Nanobody substitutions against the tRNA nuclease HepT

The target site on HepT, a tRNA nuclease from Aphanizomenon flos-aquae, poses a problem of mixed chemistry. Its helices display nonpolar side chains among charged and amide groups, so a binder has to cover greasy surface without stranding polar atoms away from water. The binder here is a 120-residue nanobody. All structures are modeled, and every effect on binding should be read as a prediction drawn from them, not a measurement.

Target sequence: MTNIEPVIIETRLELIGRYLDHLKKFENISLDDYLSSFEQQLITERLLQLITQAAIDINDHILSKLKSGKSYTNFEAFIELGKYQILTPELAKQIAPSSGLRNRLVHEYDDIDPNQVFMAISFALQQYPLYVRQINSYLITLEEEND

Starting nanobody: QVQLVESGGGMVQPGGSLRLSCAASGFTFSDYDMSWVRRAPGKGPEWVSDINKDGSEKWYADSVKGRFTISRDNAKNTLYLQMNSLKPEDTALYYCARLDPSDNYPELHWGQGTQVTVSS

Here is the predicted structure of the unmutated complex.
């Protein structure tokens, strides 16, 4: 029943942590400075894309083992983890929209609104540490079940 | 042209209450989920609360849960935030935002807001 592979999840959580450390360097940048620096825009866009992708991979792995044969959009996968109480429903609701931002960064990169990316820096720095803690707590419950 | 005008801020002592309003125009208000976001001095934006289009579902950041209540009046095109038991940490510029219907990401315009200051 618990065929979840902790190493796959742990590897992605480590990546999220590393990307968050780099993103934190931008937490105090002013909007005016951000809008005037193409380089900072590109760096933060890539970091946000990588953070969100690692979380999407974690979500897909967990749900594929809990509900075999059902597919979810990236947004729905976050919400479903909230329904399973792997994430709190509140965090799931707040973090799921980052999947839409990730889709824009990958597919609509020549039409990205830097005002939205600027806001996303702060939201990610608030949301993804909670995500990492809640997924780690879930892994601990799986370890206890296997013992 | 989408316009959101925040009001109702002010200076209050800790433990006090304020009610913020957000007057919406230029779009069909009842078709959109809405959000409150705040920005404290020297900090980045912080999500506060969301409400869905008909007001039946409400969500709160842990830091305000139990103290703040989001509501909306679709007949008046107005979003509200009732803030009780205010703390100095609630000092910030408060913005309302429309949520993008495709992914629920806030559409923020940084030119307006209403200031809340909680100090003794």
């Amino acid at each position: 029943m618990t065929n979840i592979e902790p190493v796959i999840i742990e590897t992605r959580l480590e990546l999220i942590g590393r990307y968050l450390d780099h993103l934190k360097k931008f937490e105090n940048i002013s909007l005016d400075d951000y809008l005037s620096s193409f380089e900072q825009q590109l760096i933060t866009e890539r970091l946000l894309q990588l953070i969100t992708q690692a979380a999407i991979d974690i979500n897909d792995h967990i749900l594929s083992k809990l509900k075999s044969g059902k597919s979810y959009t990236n947004f729905e996968a976050f919400i479903e983890l909230g329904k399973y109480q792997i994430l709190t429903p509140e965090l799931a609701k707040q973090i799921a929209p980052s999947s839409g931002l990730r889709n824009r960064l990958v597919h609509e990169y020549d039409d990205i609104d830097p005002n939205q990316v600027f806001m996303a820096i702060s939201f990610a720095l608030q949301q993804y540490p909670l995500y990492v803690r809640q997924i780690n707590s879930y892994l601990i419950t799986l370890e206890e079940e296997n013992d | 042209q989408v316009q959101l005008v925040e009001s109702g801020g002010g200076m209050v002592q800790p433990g006090g209450s304020l009610r913020l309003s957000c007057a919406a125009s230029g779009f069909t208000f009842s078709d959109y989920d809405m959000s409150w976001v705040r920005r404290a001095p020297g900090k980045g934006p912080e999500w506060v609360s969301d409400i869905n289009k008909d007001g039946s579902e409400k969500w709160y950041a842990d830091s305000v849960k139990g103290r703040f209540t989001i509501s909306r009046d679709n007949a008046k095109n107005t979003l509200y935030l009732q803030m009780n038991s205010l703390k100095p940490e609630d000092t910030a510029l408060y913005y309302c935002a429309r949520l993008d219907p495709s992914d629920n990401y806030p559409e923020l315009h940084w030119g307006q807001g209403t200031q809340v200051t909680v100090s003794s």

Residues are numbered sequentially along each chain, not by an antibody scheme. Each variant is made from, and compared with, the baseline, meaning the best design so far.

Variant 1. Glutamate in place of Tyr105, in the binder's CDR3 loop, is predicted to loosen binding greatly. The tyrosine lies against target Pro97, Leu101, Met119 and Ala120, whereas the glutamate variant cannot be placed on the target with confidence. Trading an aromatic ring for a charge on so nonpolar a patch probably sacrifices packing and adds a cost for shedding water. Tyr105 stays.

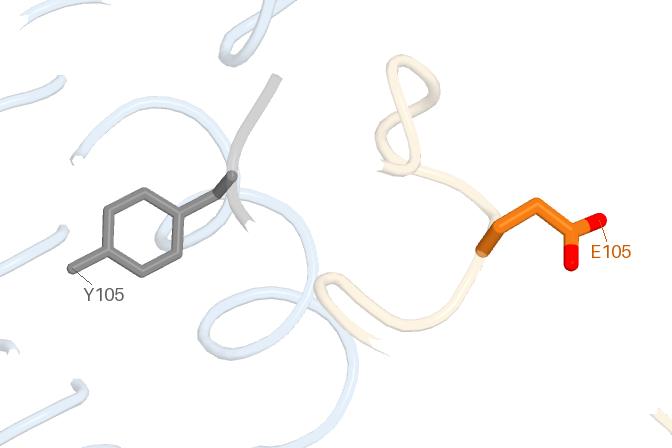
Glutamate in place of Tyr105, with the old binder laid onto the new pose, the old side chain gray and the new one orange; target residues, blue in close-ups, are here too distant to draw. Throughout, dashed lines are the polar contacts of just the one model drawn; a bond that most other predictions lack is treated as absent in the text.

Variant 2. Aspartate in place of Glu107, in CDR3, leaves the nanobody about as good a binder in the model. Neither acid keeps a steady contact with the target. Elsewhere, binder His109 gains a hydrogen bond to target Asp113, but binder Asp62 nears the like charge of target Glu90, and some packing on target Met119 and Phe123 is lost. These shifts may cancel, and the baseline stands.

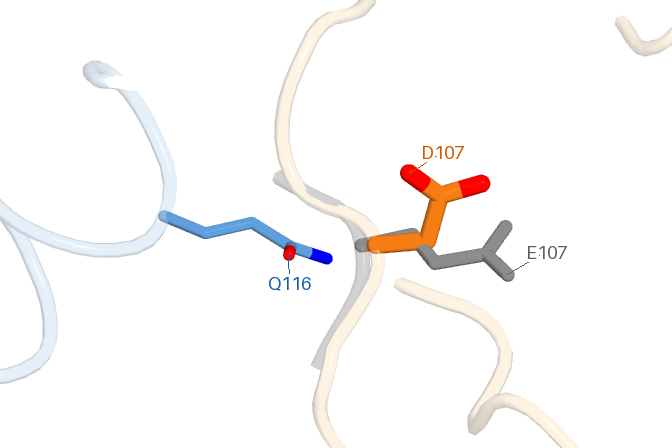
Aspartate in place of Glu107, with target Gln116.

Variant 3. Threonine in place of Asp103, in CDR3, is computed to bind more tightly. The aspartate touches target Gly100 and forms a salt bridge with target Arg104. Threonine keeps the Gly100 contact and exchanges the bridge for a hydrogen bond to target Gln116, while binder Ser102 picks up a hydrogen bond to that same arginine. A compact side chain offering both a hydroxyl and a methyl group seems to suit this spot. Thr103 enters the baseline.

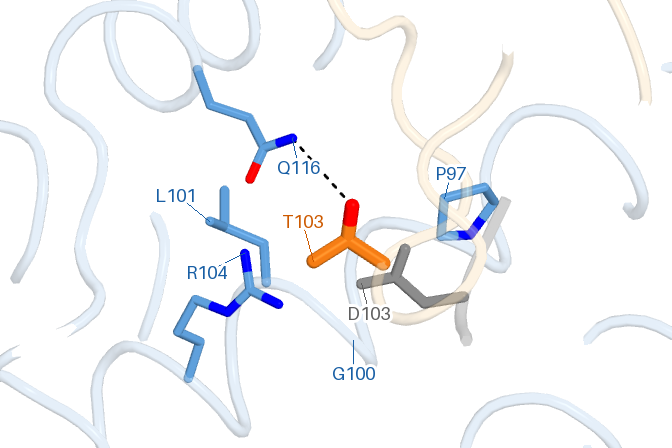
Threonine in place of Asp103, with target Pro97, Gly100, Leu101, Arg104 and Gln116.

Variant 4. For phenylalanine in place of Tyr105 together with tyrosine in place of Leu108, both in CDR3, the predicted verdict is neutral. Phenylalanine retains most of the old ring's contacts but loses target Ser98 and Leu101. Binder residue 108 moves from target Met119 to Leu31 and Asn115. The ring at 105 may matter more than its hydroxyl, although the paired substitutions could mask each other. Neither is kept.

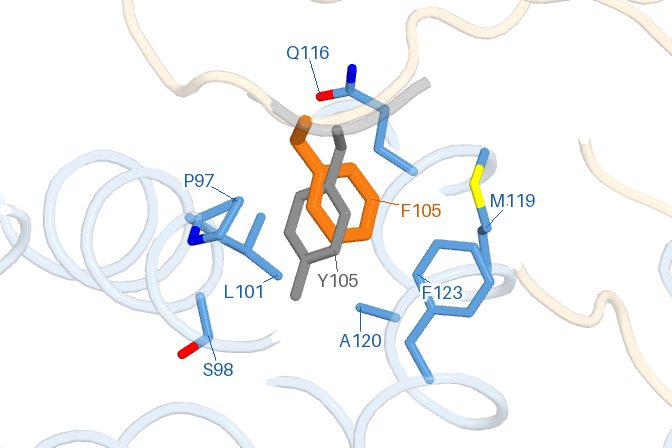
Phenylalanine in place of Tyr105, with target residues including Pro97, Leu101, Met119 and Phe123.

Variant 5. If asparagine is introduced in place of Lys58, in CDR2, essentially no change in binding is expected. The lysine has no lasting target contact, and asparagine only grazes target Glu90, which suggests a peripheral position. A new backbone hydrogen bond from binder Pro45 to target Ser122 brings no evident benefit. The baseline is unchanged.

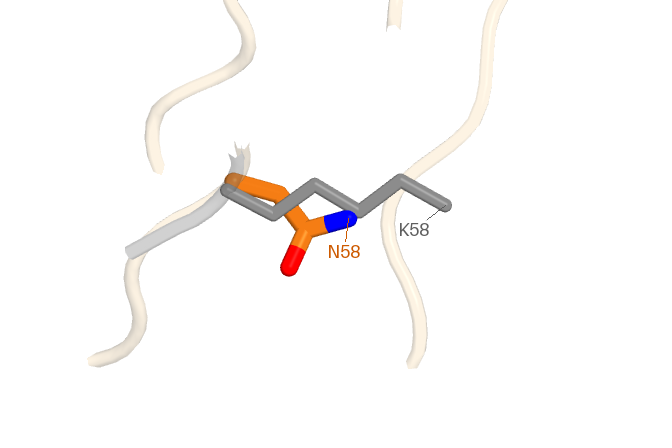
Asparagine in place of Lys58, with no target residue near enough to draw.

Variant 6. Built into the baseline, serine in place of Thr103 loosens predicted binding. Serine preserves the hydrogen bond to target Gln116 but no longer rests on target Gly100, and binder Tyr105 loses touch with target Leu101. Since serine is threonine without its methyl group, that group probably supplies useful packing. Thr103 stays.

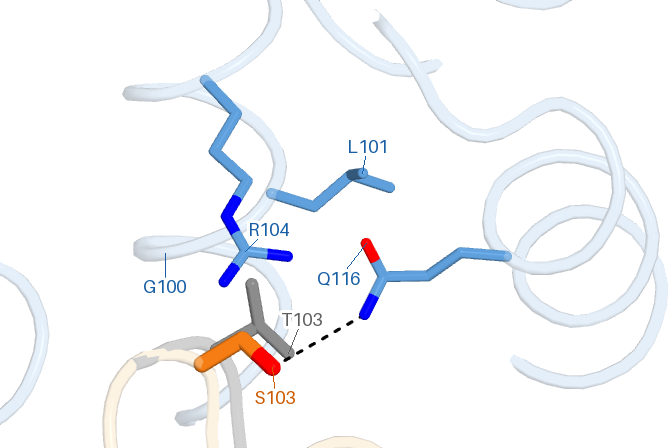
Serine in place of Thr103, with target Gly100, Leu101, Arg104 and Gln116.

Variant 7. Valine in place of Thr103 leaves the nanobody a weaker binder in the model. Valine has nearly the same shape and sits against target Gly100 and Leu101, but its side chain cannot hydrogen bond to target Gln116. Binder Asp100 takes up a bond to that glutamine without rescuing the result. Read beside serine, this suggests that the position needs both polar bonding and packing, and threonine is retained.

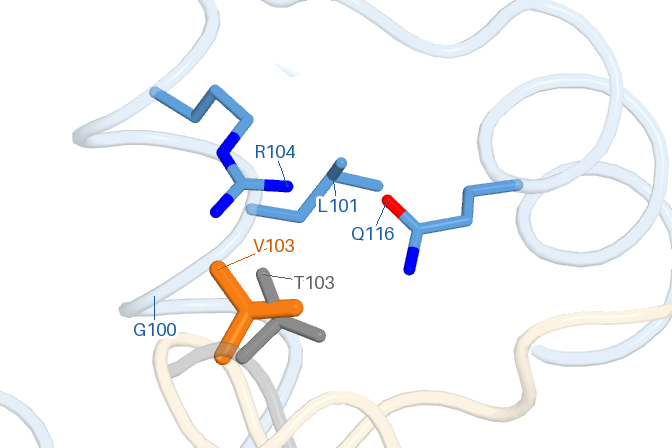
Valine in place of Thr103, with target Gly100, Leu101, Arg104 and Gln116.

Variant 8. Tyrosine in place of Asp100, in CDR3, is computed to bind far more weakly. The aspartate forms a salt bridge with target Arg104, and with tyrosine no reliable bound arrangement emerges. The lost charge pair, the added bulk or both could be responsible. Asp100 stays.

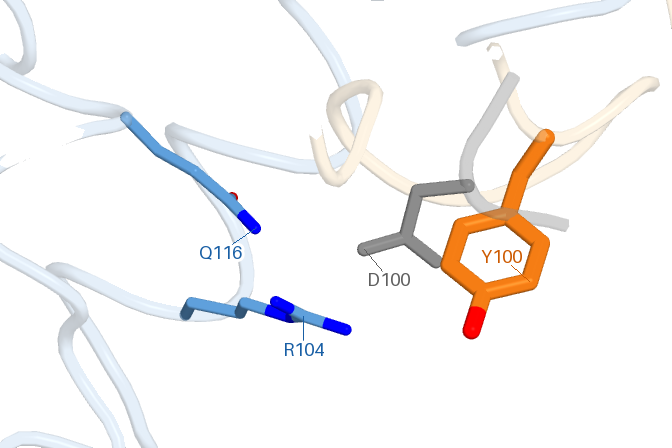
Tyrosine in place of Asp100, with target Arg104 and Gln116.

Variant 9. For alanine in place of Asn104 with tyrosine in place of Pro106, both in CDR3, the predicted verdict is strongly unfavorable. Binder Asn104 contacts target Phe75 and Pro97, while alanine merely brushes target Arg104. The proline covers target Met119 and Phe123, but tyrosine keeps only Phe123, which binder Trp47 now loses. Proline restricts the backbone and may help shape the loop, though this pair alone cannot assign blame. Both substitutions are dropped.

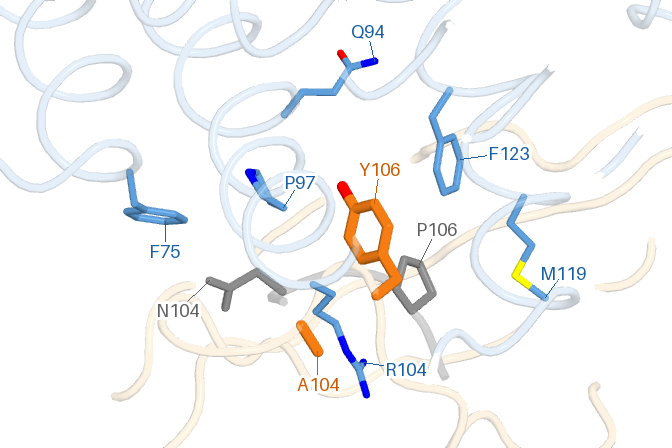
Tyrosine in place of Pro106 and alanine in place of Asn104, with target residues including Phe75, Pro97, Met119 and Phe123.

Variant 10. If glutamine goes in place of Trp59, in CDR2, binding is expected to suffer. The tryptophan leans on target Lys93, whereas glutamine makes only glancing contact with that lysine and target Glu90. A broad ring plausibly covers this surface better than a flexible amide, and new backbone hydrogen bonds to target Gln94 and Ser122 do not make up the difference. Trp59 stays.

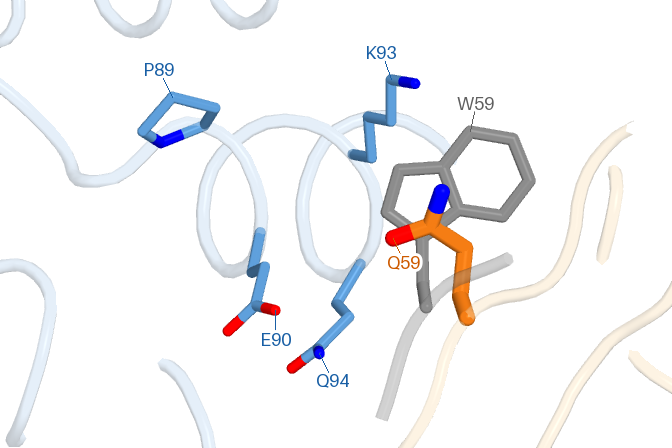
Glutamine in place of Trp59, with target Pro89, Glu90, Lys93 and Gln94.

Variant 11. Built into the baseline, tryptophan in place of Thr103 sharply loosens predicted binding. Threonine fits against target Gly100 while bonding to target Gln116, but the tryptophan variant yields no trustworthy complex. Contact with a glycine means lying close to the helix backbone, so there is probably too little room for a large ring. The baseline stands.

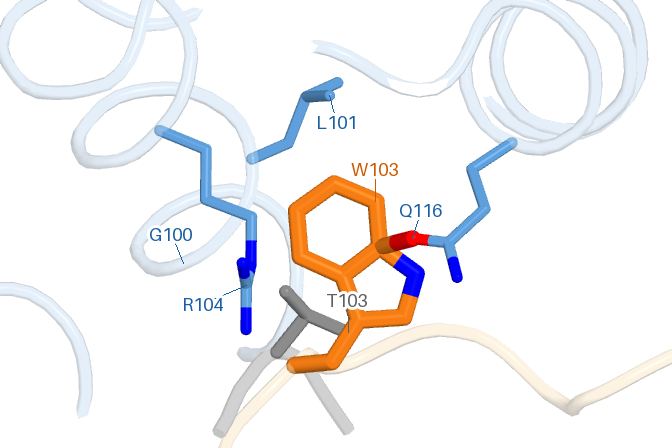
Tryptophan in place of Thr103, with target Gly100, Leu101, Arg104 and Gln116.

Variant 12. Alanine in place of Asn104, now on its own, makes the nanobody a stronger binder in the model. Alanine gives up target Phe75 but holds target Pro97, and binder Asp100 gains a hydrogen bond to target Gln116, perhaps through a small settling of the loop. This points to tyrosine at 106, alone or in combination, as the trouble in variant 9. Ala104 joins the baseline.

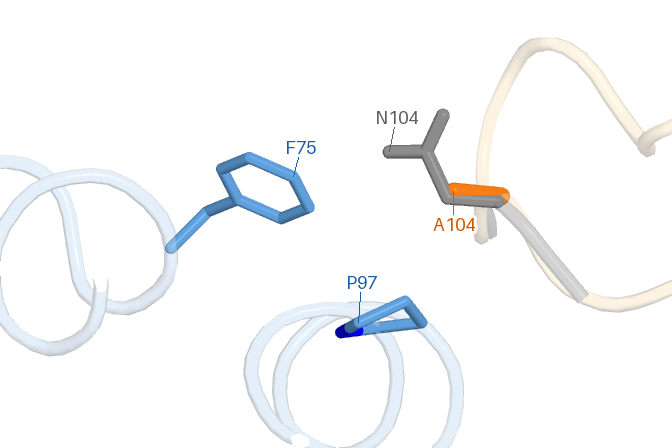
Alanine in place of Asn104, with target Phe75 and Pro97.

Variant 13. Aspartate in place of Glu107, tried on this newer baseline, leaves computed binding about the same. Glutamate just reaches target Gln116, and the shorter acid has no stable partner. Binder Trp110 gains contact with target Met119 as binder Asp100 loses its bond to target Gln116. Once again the length of this acid seems to matter little, and Glu107 remains.

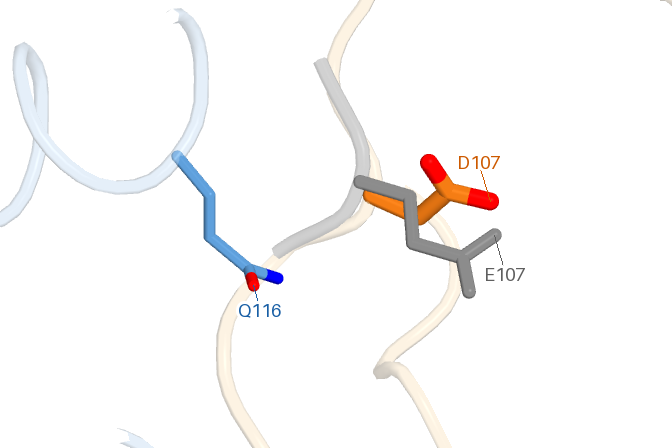
Aspartate in place of Glu107, with target Gln116.

Variant 14. For tyrosine in place of Asp50 with threonine in place of Lys58, both in CDR2, the predicted verdict is favorable. The aspartate's salt bridge to target Lys93 disappears, and neither new side chain holds a steady target contact, so their own contacts do not explain the gain. Their neighbors do shift: binder Trp47 moves from target Gln94 to Pro97, binder Trp59 moves from target Lys93 to Gln94, and the backbone of binder Tyr60 bonds to that glutamine. The benefit may come from this reseating. Both substitutions are carried forward, with neither credited alone.

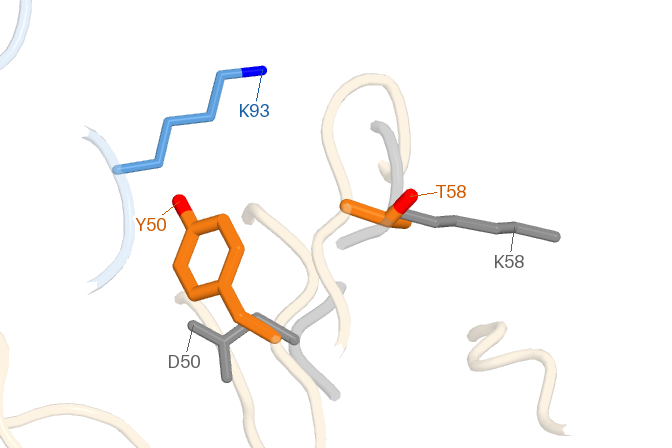
Tyrosine in place of Asp50 and threonine in place of Lys58, with target Lys93.

Variant 15. If asparagine returns in place of Ala104, a slight improvement in binding is expected. Both residues rest on target Pro97, and the contacts offer no explanation. The preference runs opposite to variant 12, so it may depend on the surroundings, which now include the altered CDR2. Asn104 rejoins the baseline.

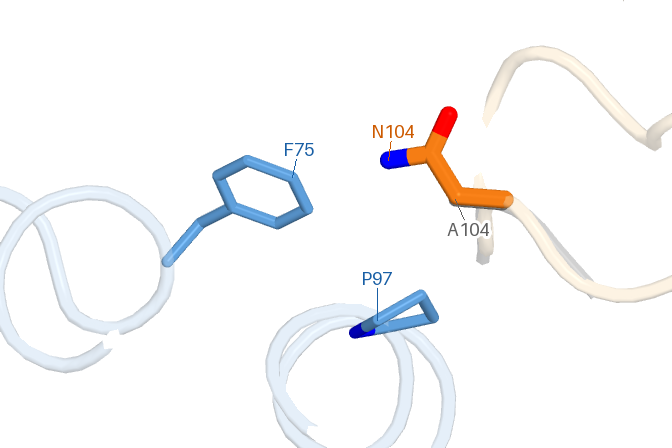
Asparagine in place of Ala104, with target Phe75 and Pro97.

Variant 16. Built into the baseline, asparagine in place of Thr103 loosens predicted binding. Threonine by now nestles against target Gly100, Leu101 and Arg104 and bonds to Gln116. Asparagine keeps the glycine contact and the hydrogen bond but loses the leucine and arginine. As with serine, the bond appears insufficient without threonine's packing. Thr103 stays.

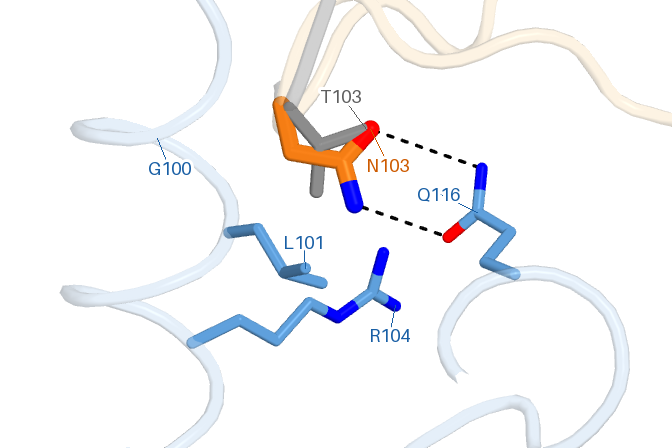
Asparagine in place of Thr103, with target Gly100, Leu101, Arg104 and Gln116.

Variant 17. Glutamate in place of Ser102 with leucine in place of Pro106, both in CDR3, leaves a much weaker binder in the model. Glutamate turns serine's hydrogen bond with target Arg104 into a salt bridge, but also approaches the like charge of target Glu108. Leucine keeps proline's contacts with target Met119 and Phe123 and adds a backbone bond to target Gln116. Farther off, binder Trp47 loses target Pro97, and binder Tyr60 loses its bond to target Gln94. Repulsion, a changed loop shape or both may outweigh the gains, and neither substitution is kept.

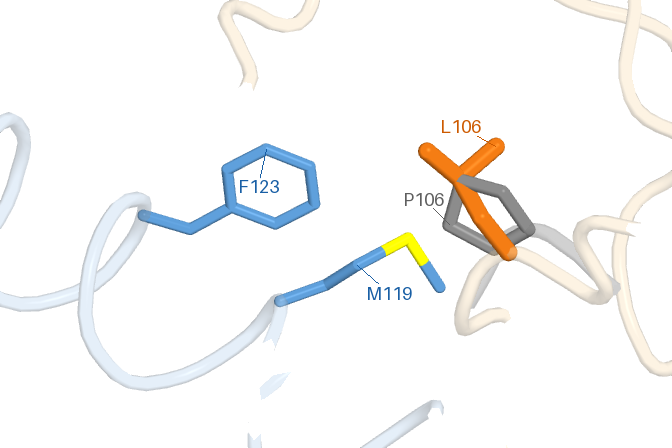
Leucine in place of Pro106, with target Met119 and Phe123.

Variant 18. Aspartate in place of Thr103 with leucine in place of Pro106 is computed to bind far more weakly. Aspartate pairs with target Arg104 but sits near target Glu108 and forfeits threonine's packing and hydrogen bond. Leucine again covers target Met119 and Phe123, and the same contacts of binder Trp47 and Tyr60 vanish. Variant 3 suggests that aspartate bears part of the cost, while leucine's share is never isolated. The baseline stands.

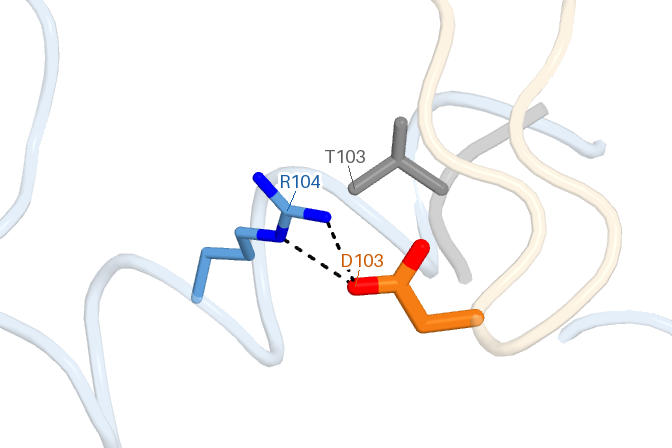
Aspartate in place of Thr103, with target Arg104 and the old binder laid onto the new pose.

The best design overall is variant 15, which is predicted to bind far better than the start. It carries tyrosine in place of Asp50, threonine in place of Lys58 and threonine in place of Asp103.

Final sequence: QVQLVESGGGMVQPGGSLRLSCAASGFTFSDYDMSWVRRAPGKGPEWVSYINKDGSETWYADSVKGRFTISRDNAKNTLYLQMNSLKPEDTALYYCARLDPSTNYPELHWGQGTQVTVSS

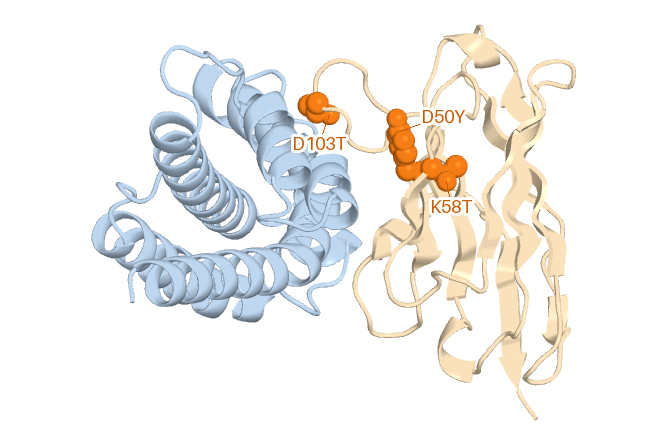
The whole final complex, with the target pale blue, the binder pale orange and the side chains that differ from the start as orange spheres.

The predictions favor a binder whose CDR3 serves both chemistries of this site. On the nonpolar side, they favor an aromatic ring at binder position 105, over target Pro97, Leu101 and Ala120, and proline at 106, against target Met119 and Phe123, although that proline is only ever replaced alongside another substitution. On the polar side, they favor aspartate at binder position 100, paired with target Arg104, and threonine at 103, which packs closely while bonding to target Gln116. Binder position 104 accepts asparagine or alanine according to context, and 107 accepts either acid.

Outside that loop, the predictions favor tryptophan at binder position 59 and the combination of Tyr50 and Thr58, which seems to act indirectly. The binder's framework completes the modeled interface through Arg39, Pro45, Trp47, Tyr60, Lys65 and Trp110, none of which is varied here.

The predictions disfavor an acid at binder position 105, bulky rings at 100 or 103, and side chains at 103 that do only part of threonine's job. Extra acids at 102 or 103 also call for caution, because reaching for target Arg104 can bring them close to target Glu108.